# Antibody Fv variants against a Mesorhizobium ferredoxin subunit

The target is the non-heme iron oxygenase ferredoxin subunit from an unclassified Mesorhizobium.

Target sequence: MANEKWVEAVGITDVPVDDVVRWDHEGLSYAIYRLGGDEFFASSNICTHEHAYLSEGFLEHGVIECPRHSGRFDVRTGDPLGAPVCDAVKIFPVKVENGSVFVQVEG

Starting Fv, numbered sequentially along each chain: VH: EVQLVESGGGLVQPGGSLRLSCAASGFTYGFYIQHWVRQAPGKGLEWVASIRSPSGITSYADSVKGRFTISADTSKNTAYLQMNSLRAEDTAVYYCARKDKPLYGDGARNKLYWGQGTLVTVSS VL: DIQMTQSPSSLSASVGDRVTITCRASQSIDNYLAWYQQKPGKAPKLLIYSASYLQSGVPSRFSGSRSGTDFTLTISSLQPEDFATYYCQQRDSYPYTFGQGTKVEIK

The predicted pose of the binder on its target:
Amino acid sequence: MANEKWVEAVGITDVPVDDVVRWDHEGLSYAIYRLGGDEFFASSNICTHEHAYLSEGFLEHGVIECPRHSGRFDVRTGDPLGAPVCDAVKIFPVKVENGSVFVQVEG
Amino acid sequence: EVQLVESGGGLVQPGGSLRLSCAASGFTYGFYIQHWVRQAPGKGLEWVASIRSPSGITSYADSVKGRFTISADTSKNTAYLQMNSLRAEDTAVYYCARKDKPLYGDGARNKLYWGQGTLVTVSS
Amino acid sequence: DIQMTQSPSSLSASVGDRVTITCRASQSIDNYLAWYQQKPGKAPKLLIYSASYLQSGVPSRFSGSRSGTDFTLTISSLQPEDFATYYCQQRDSYPYTFGQGTKVEIK
């Protein structure tokens, strides 16, 4: 009933532990994060403040920092953490199967 | 070839000042975090300060807050540590270390580059 | 501040021995723990990041593990080039504190 569209994005070894990689799909850019070993998350790769890729920023303790404007977001929820950002970043469900990270994109 | 070269160390009296430099070369242009880590003679490692570029966010160890200032000049690819009100316990070899968000690949991820160190001696 | 208690402070071992060094954090630091090797007169070298991940170019005889707030560096078969001082460092929160170091000496 739900229109779920799971797309194979990257292999788990393509995402360094405690880091983020860019994944582009159908004209959209996504950031794929790896926390605490086996936890994976995905968001839009575009910082909500301005033209910056979150995948080029620094991930620390589950918080991604935008490289240009120091905006910070919780990678689990997309919620902004203080100034200067105003809007949350969109989060996409992920799952790991057969050594790959799958992202549920909107259909 | 990636290199970090520290300079500016030397002998200084208590209460004096020094400015250390960390010149970087061979890095792919990108966003980075640069650290200063020091080691007193015969002792262990102590983190001193960090700066993120281009955001300019800094952090300091309690032992140096208010006396040391970390900064970066991206046009010269150089980071600095301004050390004021120096004390005998600041005597150490000072290392710079740097992590960039460079091109894709293993070599870019969590790789921390180090300089050779520069000696600061604070003595009467 | 997070204290990192490293043990032993020194040990003597022979080539081929299995060596184990431990580091305990005074509070949870998740997996944000690094291990460094330092030889006399040289800068430290990163061996292990995120508790258990081997840095590129580091021999596979090095490994790291975590149990709660206890972290272990293991050298499975000590080689002549491994005689050095080893440090742990927590990278969970500033200040990024180091352990006191463990000197590994030839027997």
């Amino acid at each position: 009933m739900a229109n779920e569209k799971w797309v194979e994005a990257v292999g788990i070894t393509d995402v360094p532990v405690d880091d983020v990689v860019r994944w582009d799909h159908e004209g959209l850019s996504y950031a794929i994060y790896r926390l605490g070993g086996d936890e994976f998350f995905a968001s839009s790769n575009i910082c909500t403040h301005e033209h910056a890729y979150l995948s080029e920023g620094f991930l620390e303790h589950g918080v991604i920092e935008c490289p240009r404007h120091s905006g910070r977001f919780d990678v689990r929820t997309g919620d902004p953490l203080g100034a200067p950002v105003c809007d949350a970043v969109k989060i996409f469900p992920v799952k790991v199967e057969n050594g790959s990270v799958f992202v549920q994109v909107e259909g | 070839e990636v290199q970090l070269v520290e300079s500016g160390g030397g002998l200084v009296q208590p209460g004096g000042s020094l400015r250390l430099s960390c010149a970087a070369s061979g890095f792919t242009y990108g966003f980075y975090i640069q650290h200063w880590v020091r080691q007193a003679p015969g002792k262990g490692l102590e983190w001193v300060a960090s700066i993120r570029s281009p955001s300019g966010i800094t952090s300091y160890a309690d032992s140096v807050k208010g006396r040391f200032t970390i900064s970066a000049d991206t046009s010269k690819n150089t980071a600095y540590l301004q050390m004021n009100s120096l004390r005998a316990e600041d005597t150490a070899v000072y290392y710079c270390a740097r992590k960039d968000k460079p091109l894709y690949g293993d070599g870019a991820r969590n790789k921390l580059y180090w300089g050779q160190g520069t000696l600061v001696t604070v003595s009467s | 501040d997070i204290q990192m208690t490293q043990s032993p402070s020194s040990l003597s071992a022979s080539v081929g021995d299995r060596v184990t060094i431990t580091c305990r954090a005074s509070q949870s630091i998740d997996n944000y723990l690094a291990w460094y090797q330092q030889k006399p007169g040289k800068a430290p070298k990163l061996l292990i990041y995120s508790a258990s991940y081997l840095q590129s170019g580091v021999p596979s005889r090095f490994s790291g593990s975590r149990s709660g707030t206890d972290f272990t560096l293991t050298i499975s078969s000590l080689q002549p080039e491994d005689f050095a001082t080893y440090y742990c460092q927590q990278r969970d929160s500033y200040p990024y504190t180091f352990g006191q170091g463990t000197k590994v000496e030839i027997k």

All structures and binding effects here are computed, not measured.

## 1. VL Tyr53Thr

VL Tyr53, in CDR-L2, rests against target Val17. With threonine there, predicted binding is essentially unchanged, and the starting design remains the baseline. The smaller side chain still reaches Val17, so an aromatic ring seems unnecessary for this contact.

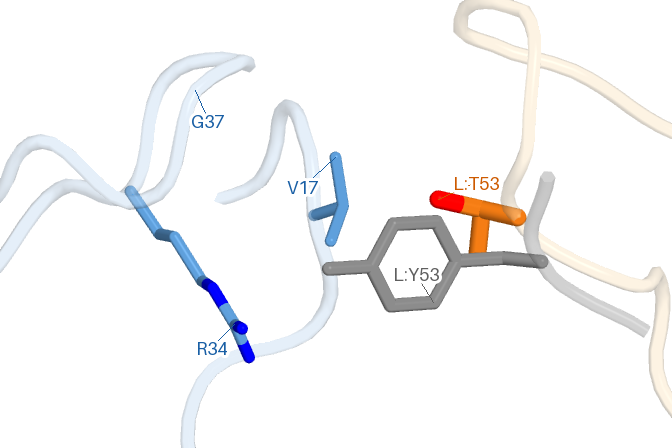
VL Tyr53Thr near target Val17, Arg34 and Gly37, with the old side chain gray, the new one orange and target residues blue. Only one of the repeated predictions is pictured each time, with dashes for its possible hydrogen bonds; the description keeps to bonds found in a majority of the models.

## 2. VL Tyr53Leu

The same tyrosine beside target Val17 becomes leucine. Predicted binding is much weaker, and tyrosine stays. The complex cannot be modelled reliably, so contacts offer no explanation. Leucine lacks the hydroxyl that tyrosine and threonine share, which may matter.

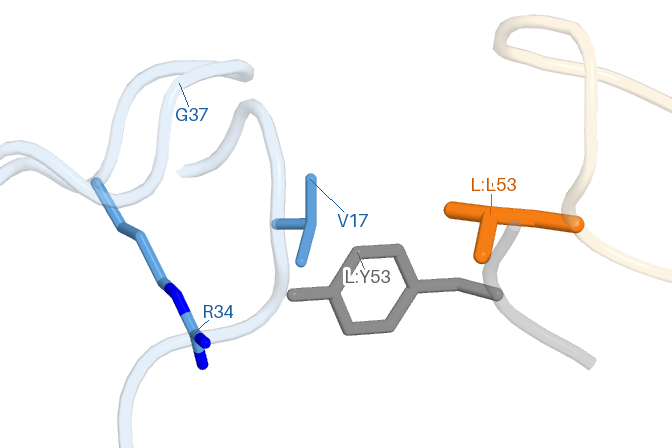
VL Tyr53Leu with target Val17, Arg34 and Gly37.

## 3. VH Arg109Ile/Asn110Arg

In CDR-H3, Arg109 lies against target Pro16, and Asn110 hydrogen-bonds to the backbone of target Val17. Replacing both leaves predicted binding about level, so the baseline stands. Ile109 only grazes Pro16, Arg110 forms a salt bridge with target Asp19, and VL Tyr53 gains contact with target Gly37. Gains and losses may cancel.

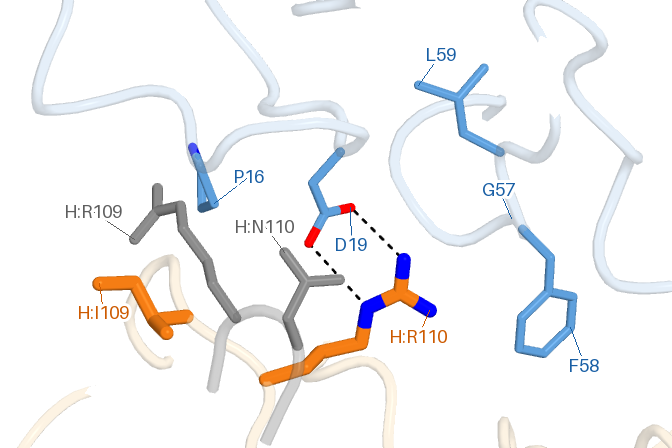
VH Arg109Ile/Asn110Arg near target Pro16, Asp19 and Phe58, with the old binder laid onto the new pose.

## 4. VL Asn31Tyr

VL Asn31, in CDR-L1, only brushes target Gly36 and Gly37. Tyrosine gives stronger predicted binding, and this variant becomes the baseline. Tyr31 lies against target Asp18 and Gly36, hydrogen-bonding to Asp18 and to the Gly36 backbone. Its length probably spans a gap that asparagine leaves open.

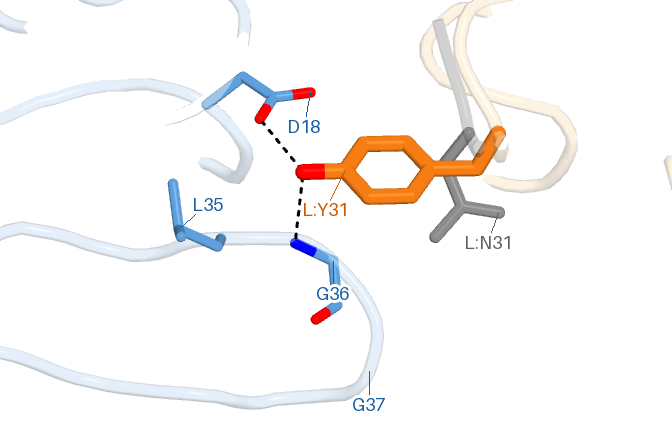
VL Asn31Tyr with target Asp18, Leu35, Gly36 and Gly37.

## 5. VH Arg52Ser

VH Arg52, in CDR-H2, forms salt bridges with target Glu60 and Glu65. Predicted binding is weaker with serine, so arginine is retained. Ser52 makes only marginal contact with Glu65 and likely lacks both the reach and the charge to engage this acidic pair.

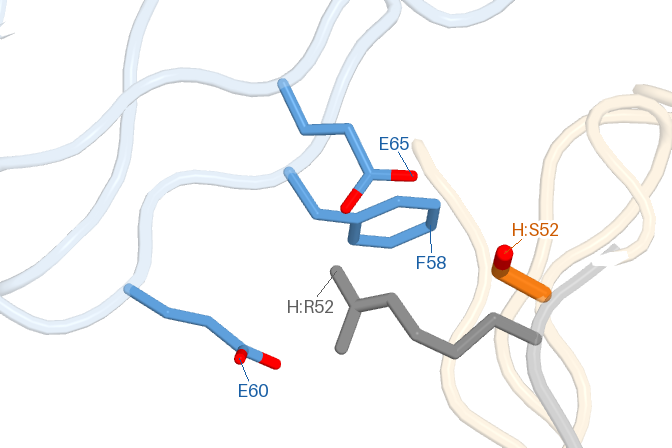
VH Arg52Ser with target Phe58, Glu60 and Glu65.

## 6. VL Tyr31Phe

This substitution removes the hydroxyl from VL Tyr31, which hydrogen-bonds to target Asp18 and Gly36. The variant has weaker predicted binding and is dropped. The ring still meets both residues, but the hydrogen bonds disappear. New ones elsewhere, from VH Ser55 to target Pro67 and VL Tyr53 to target Asp38, evidently do not compensate. The hydroxyl appears central to tyrosine's advantage.

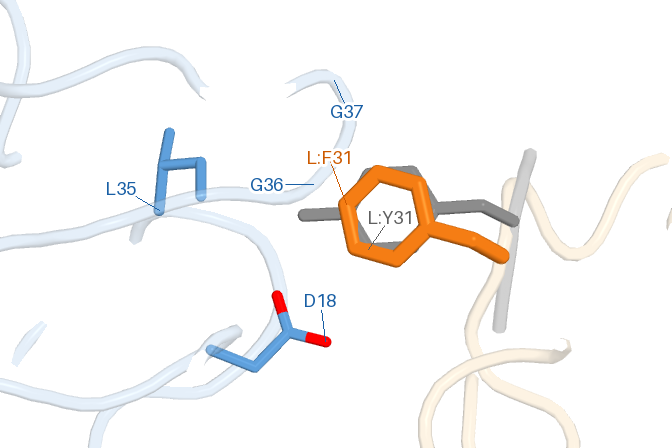
VL Tyr31Phe with target Asp18 and Gly36.

## 7. VL Tyr32Thr

VL Tyr32, in CDR-L1, sits against target His61. Threonine makes predicted binding far weaker, and the baseline is kept. No dependable binding arrangement emerges. A short side chain may fail to cover the histidine, though the model cannot confirm this.

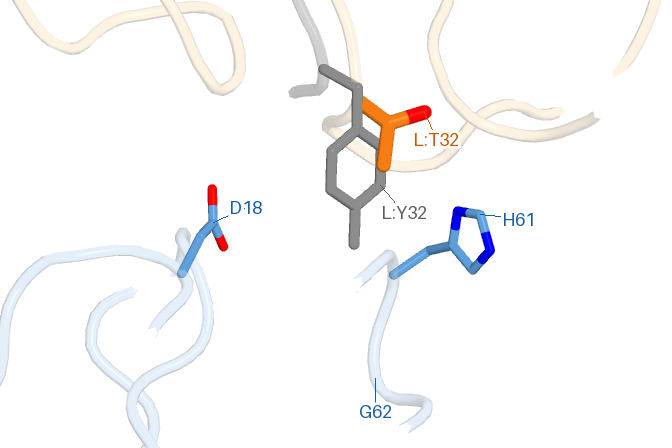
VL Tyr32Thr with target Asp18, His61 and Gly62.

## 8. VH Leu103Ile

VH Leu103, in CDR-H3, makes glancing contact with target Glu56. Predicted binding holds steady with isoleucine, which is not carried forward. The contact remains just as faint, suggesting that side-chain branching matters little at this edge of the interface.

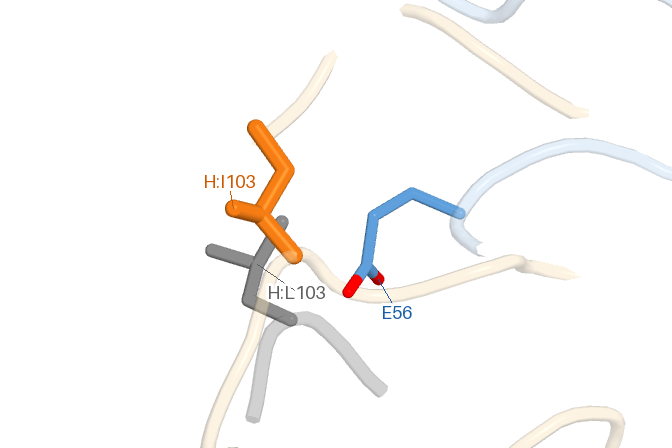
VH Leu103Ile beside target Glu56.

## 9. VH Pro54Asn

VH Pro54, in CDR-H2, touches target Pro67. With asparagine, predicted binding is stronger, making this the new baseline. Asn54 hydrogen-bonds to target Glu65 and the backbone of target Cys66. Its amide probably satisfies polar groups that proline cannot.

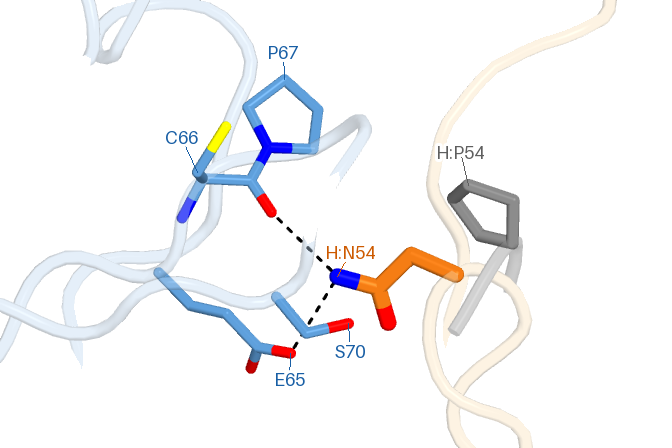
VH Pro54Asn with target Glu65, Cys66, Pro67 and Ser70.

## 10. VL Tyr53Leu

Leucine again replaces the tyrosine touching target Val17, now with VL Tyr31 and VH Asn54 present. The result is weaker predicted binding, though less drastically than before, and tyrosine stays. Leu53 keeps the Val17 contact, and VH Arg52 adds close contact with target Glu65, so the contacts do not explain the decline.

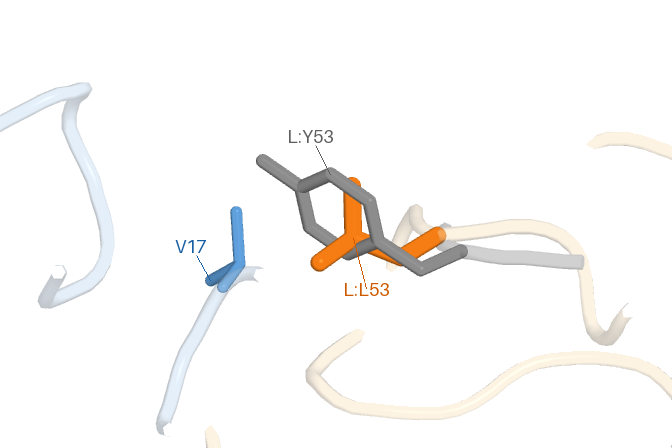
VL Tyr53Leu beside target Val17.

## 11. VH Phe31Glu/VL Tyr53Phe

VH Phe31, in CDR-H1, nestles against target Phe58, Glu65 and Pro67, while VL Tyr53 meets target Val17. Together the substitutions weaken predicted binding, and neither is kept. Phe53 still touches Val17. Glu31 retains Phe58 and Pro67 but loses Glu65, and VH Asn54 loses its bond to target Cys66. Repulsion from Glu65 or the missing hydroxyl at VL 53 could be responsible; this variant cannot separate them.

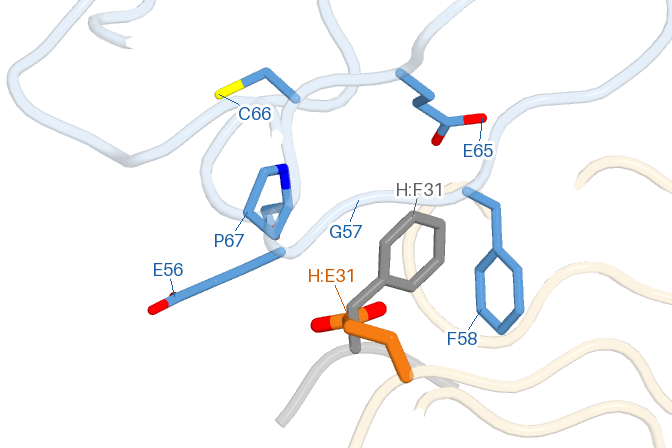
VH Phe31Glu with target Phe58, Glu65, Cys66 and Pro67.

## 12. VH Asp106Asn/Arg109Leu

In CDR-H3, Asp106 has no persistent target contact, and Arg109 now lies against target Asp19. Predicted binding is stronger for the pair, and both enter the baseline. Asn106 remains out of contact, while Leu109 touches target Pro16 as well as Asp19. VH Asn54 gains a hydrogen bond to target Ser70, and VH Asn110 reaches target Phe58. Better nonpolar fit or removal of a negative charge near an acidic surface may help, but neither substitution can be credited alone.

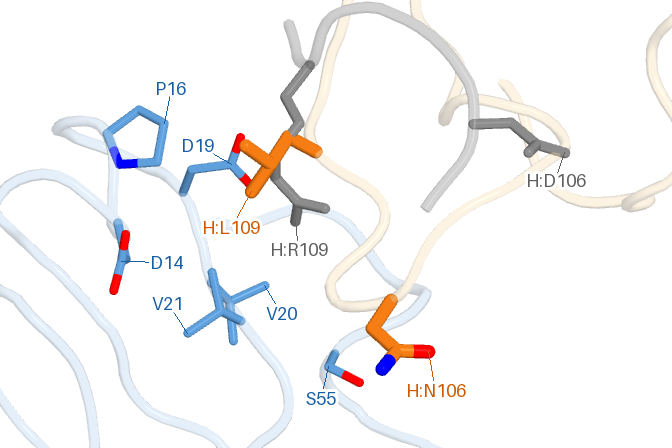
VH Asp106Asn/Arg109Leu with target Asp14, Pro16, Asp19 and Val20.

## 13. VL Tyr32Phe

VL Tyr32, still against target His61, loses only its hydroxyl. Predicted binding is much weaker, so tyrosine remains. As with threonine, no reliable complex is obtained. The position may need both ring and hydroxyl, although the baseline's contacts do not reveal the hydroxyl's role.

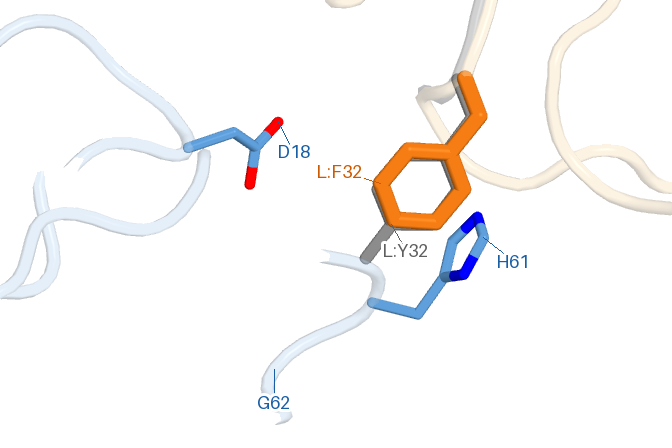
VL Tyr32Phe near target Asp18, His61 and Gly62, with the variant laid onto the earlier design's pose.

## 14. VH Tyr29Phe

VH Tyr29, in CDR-H1, makes no lasting contact with the target. Phenylalanine sharply weakens predicted binding and is discarded. It makes no steady contact either, but the Fv shifts. VH Phe31 leaves target Phe58, Glu65 and Pro67, while VH Tyr32 moves against Phe58. Tyr29 may support the loop conformation that positions Phe31.

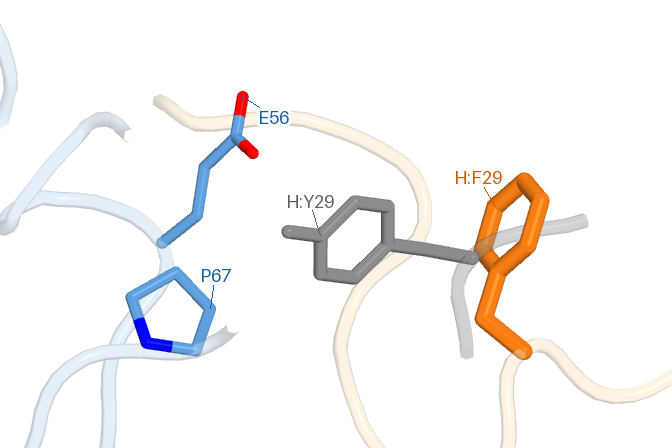
VH Tyr29Phe with target Glu56 and Pro67.

## 15. VH Arg52Asp/VL Tyr53Leu

VH Arg52 pairs with target Glu60 and Glu65, and VL Tyr53 touches target Val17. This combination yields far weaker predicted binding, leaving the baseline in place. Its placement on the target is too uncertain to interpret. Aspartate would likely repel the glutamates, but leucine is unfavorable by itself, so the loss cannot be apportioned.

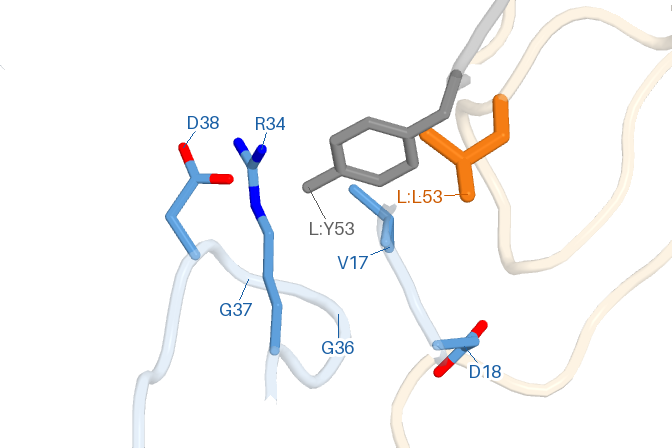
VL Tyr53Leu with target Val17, Asp18, Arg34 and Asp38.

## 16. VH Ile33Gly

VH Ile33, in CDR-H1, presses against target Phe58. Predicted binding is much weaker with glycine, and isoleucine stays. Gly33 has no stable contact, and the Fv repositions: VH Arg52 moves against Phe58, and VH Asn54 loses its bonds to target Glu65 and Cys66. Removing the side chain probably leaves a hollow that unsettles neighboring contacts.

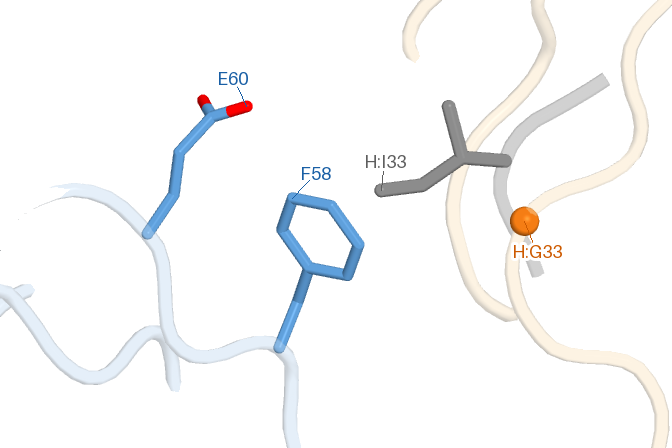
VH Ile33Gly with target Phe58 and Glu60.

## Final design

The best design is variant 12, carrying VL Asn31Tyr and VH Pro54Asn/Asp106Asn/Arg109Leu. Its predicted binding is much stronger than the starting design's, and its interface is modelled with moderate confidence.

Final Fv: VH: EVQLVESGGGLVQPGGSLRLSCAASGFTYGFYIQHWVRQAPGKGLEWVASIRSNSGITSYADSVKGRFTISADTSKNTAYLQMNSLRAEDTAVYYCARKDKPLYGNGALNKLYWGQGTLVTVSS VL: DIQMTQSPSSLSASVGDRVTITCRASQSIDYYLAWYQQKPGKAPKLLIYSASYLQSGVPSRFSGSRSGTDFTLTISSLQPEDFATYYCQQRDSYPYTFGQGTKVEIK

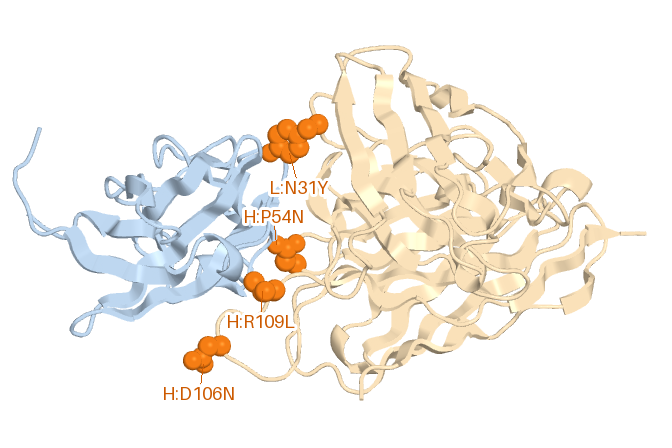
The final complex, with the target pale blue, the binder pale orange and side chains that differ from the start as orange spheres.

## What the predictions favor

The predictions favor nonpolar contact around target Phe58, supplied by VH Ile33 and Phe31, and positive charge facing the nearby acids. VH Arg52 pairs with target Glu60 and Glu65. VH Lys99 and Lys101 pair with target Glu60 and Asp19, respectively, though neither lysine is varied.

Hydrogen-bonding side chains suit VH 54, where asparagine meets target Glu65, Cys66 and Ser70, and VL 31, where tyrosine meets target Asp18 and Gly36. Tyrosine is also preferred at VL 32, against target His61. VL 53, beside target Val17, accepts tyrosine or threonine. VH Leu109, against target Pro16, is favored in combination with Asn106.

The predictions argue against serine at VH 52, glycine at VH 33, leucine at VL 53 and, less directly, acidic residues facing target Glu65. They also disfavor phenylalanine in place of tyrosine at VL 31, VL 32 and VH 29, even though the last makes no steady contact with the target.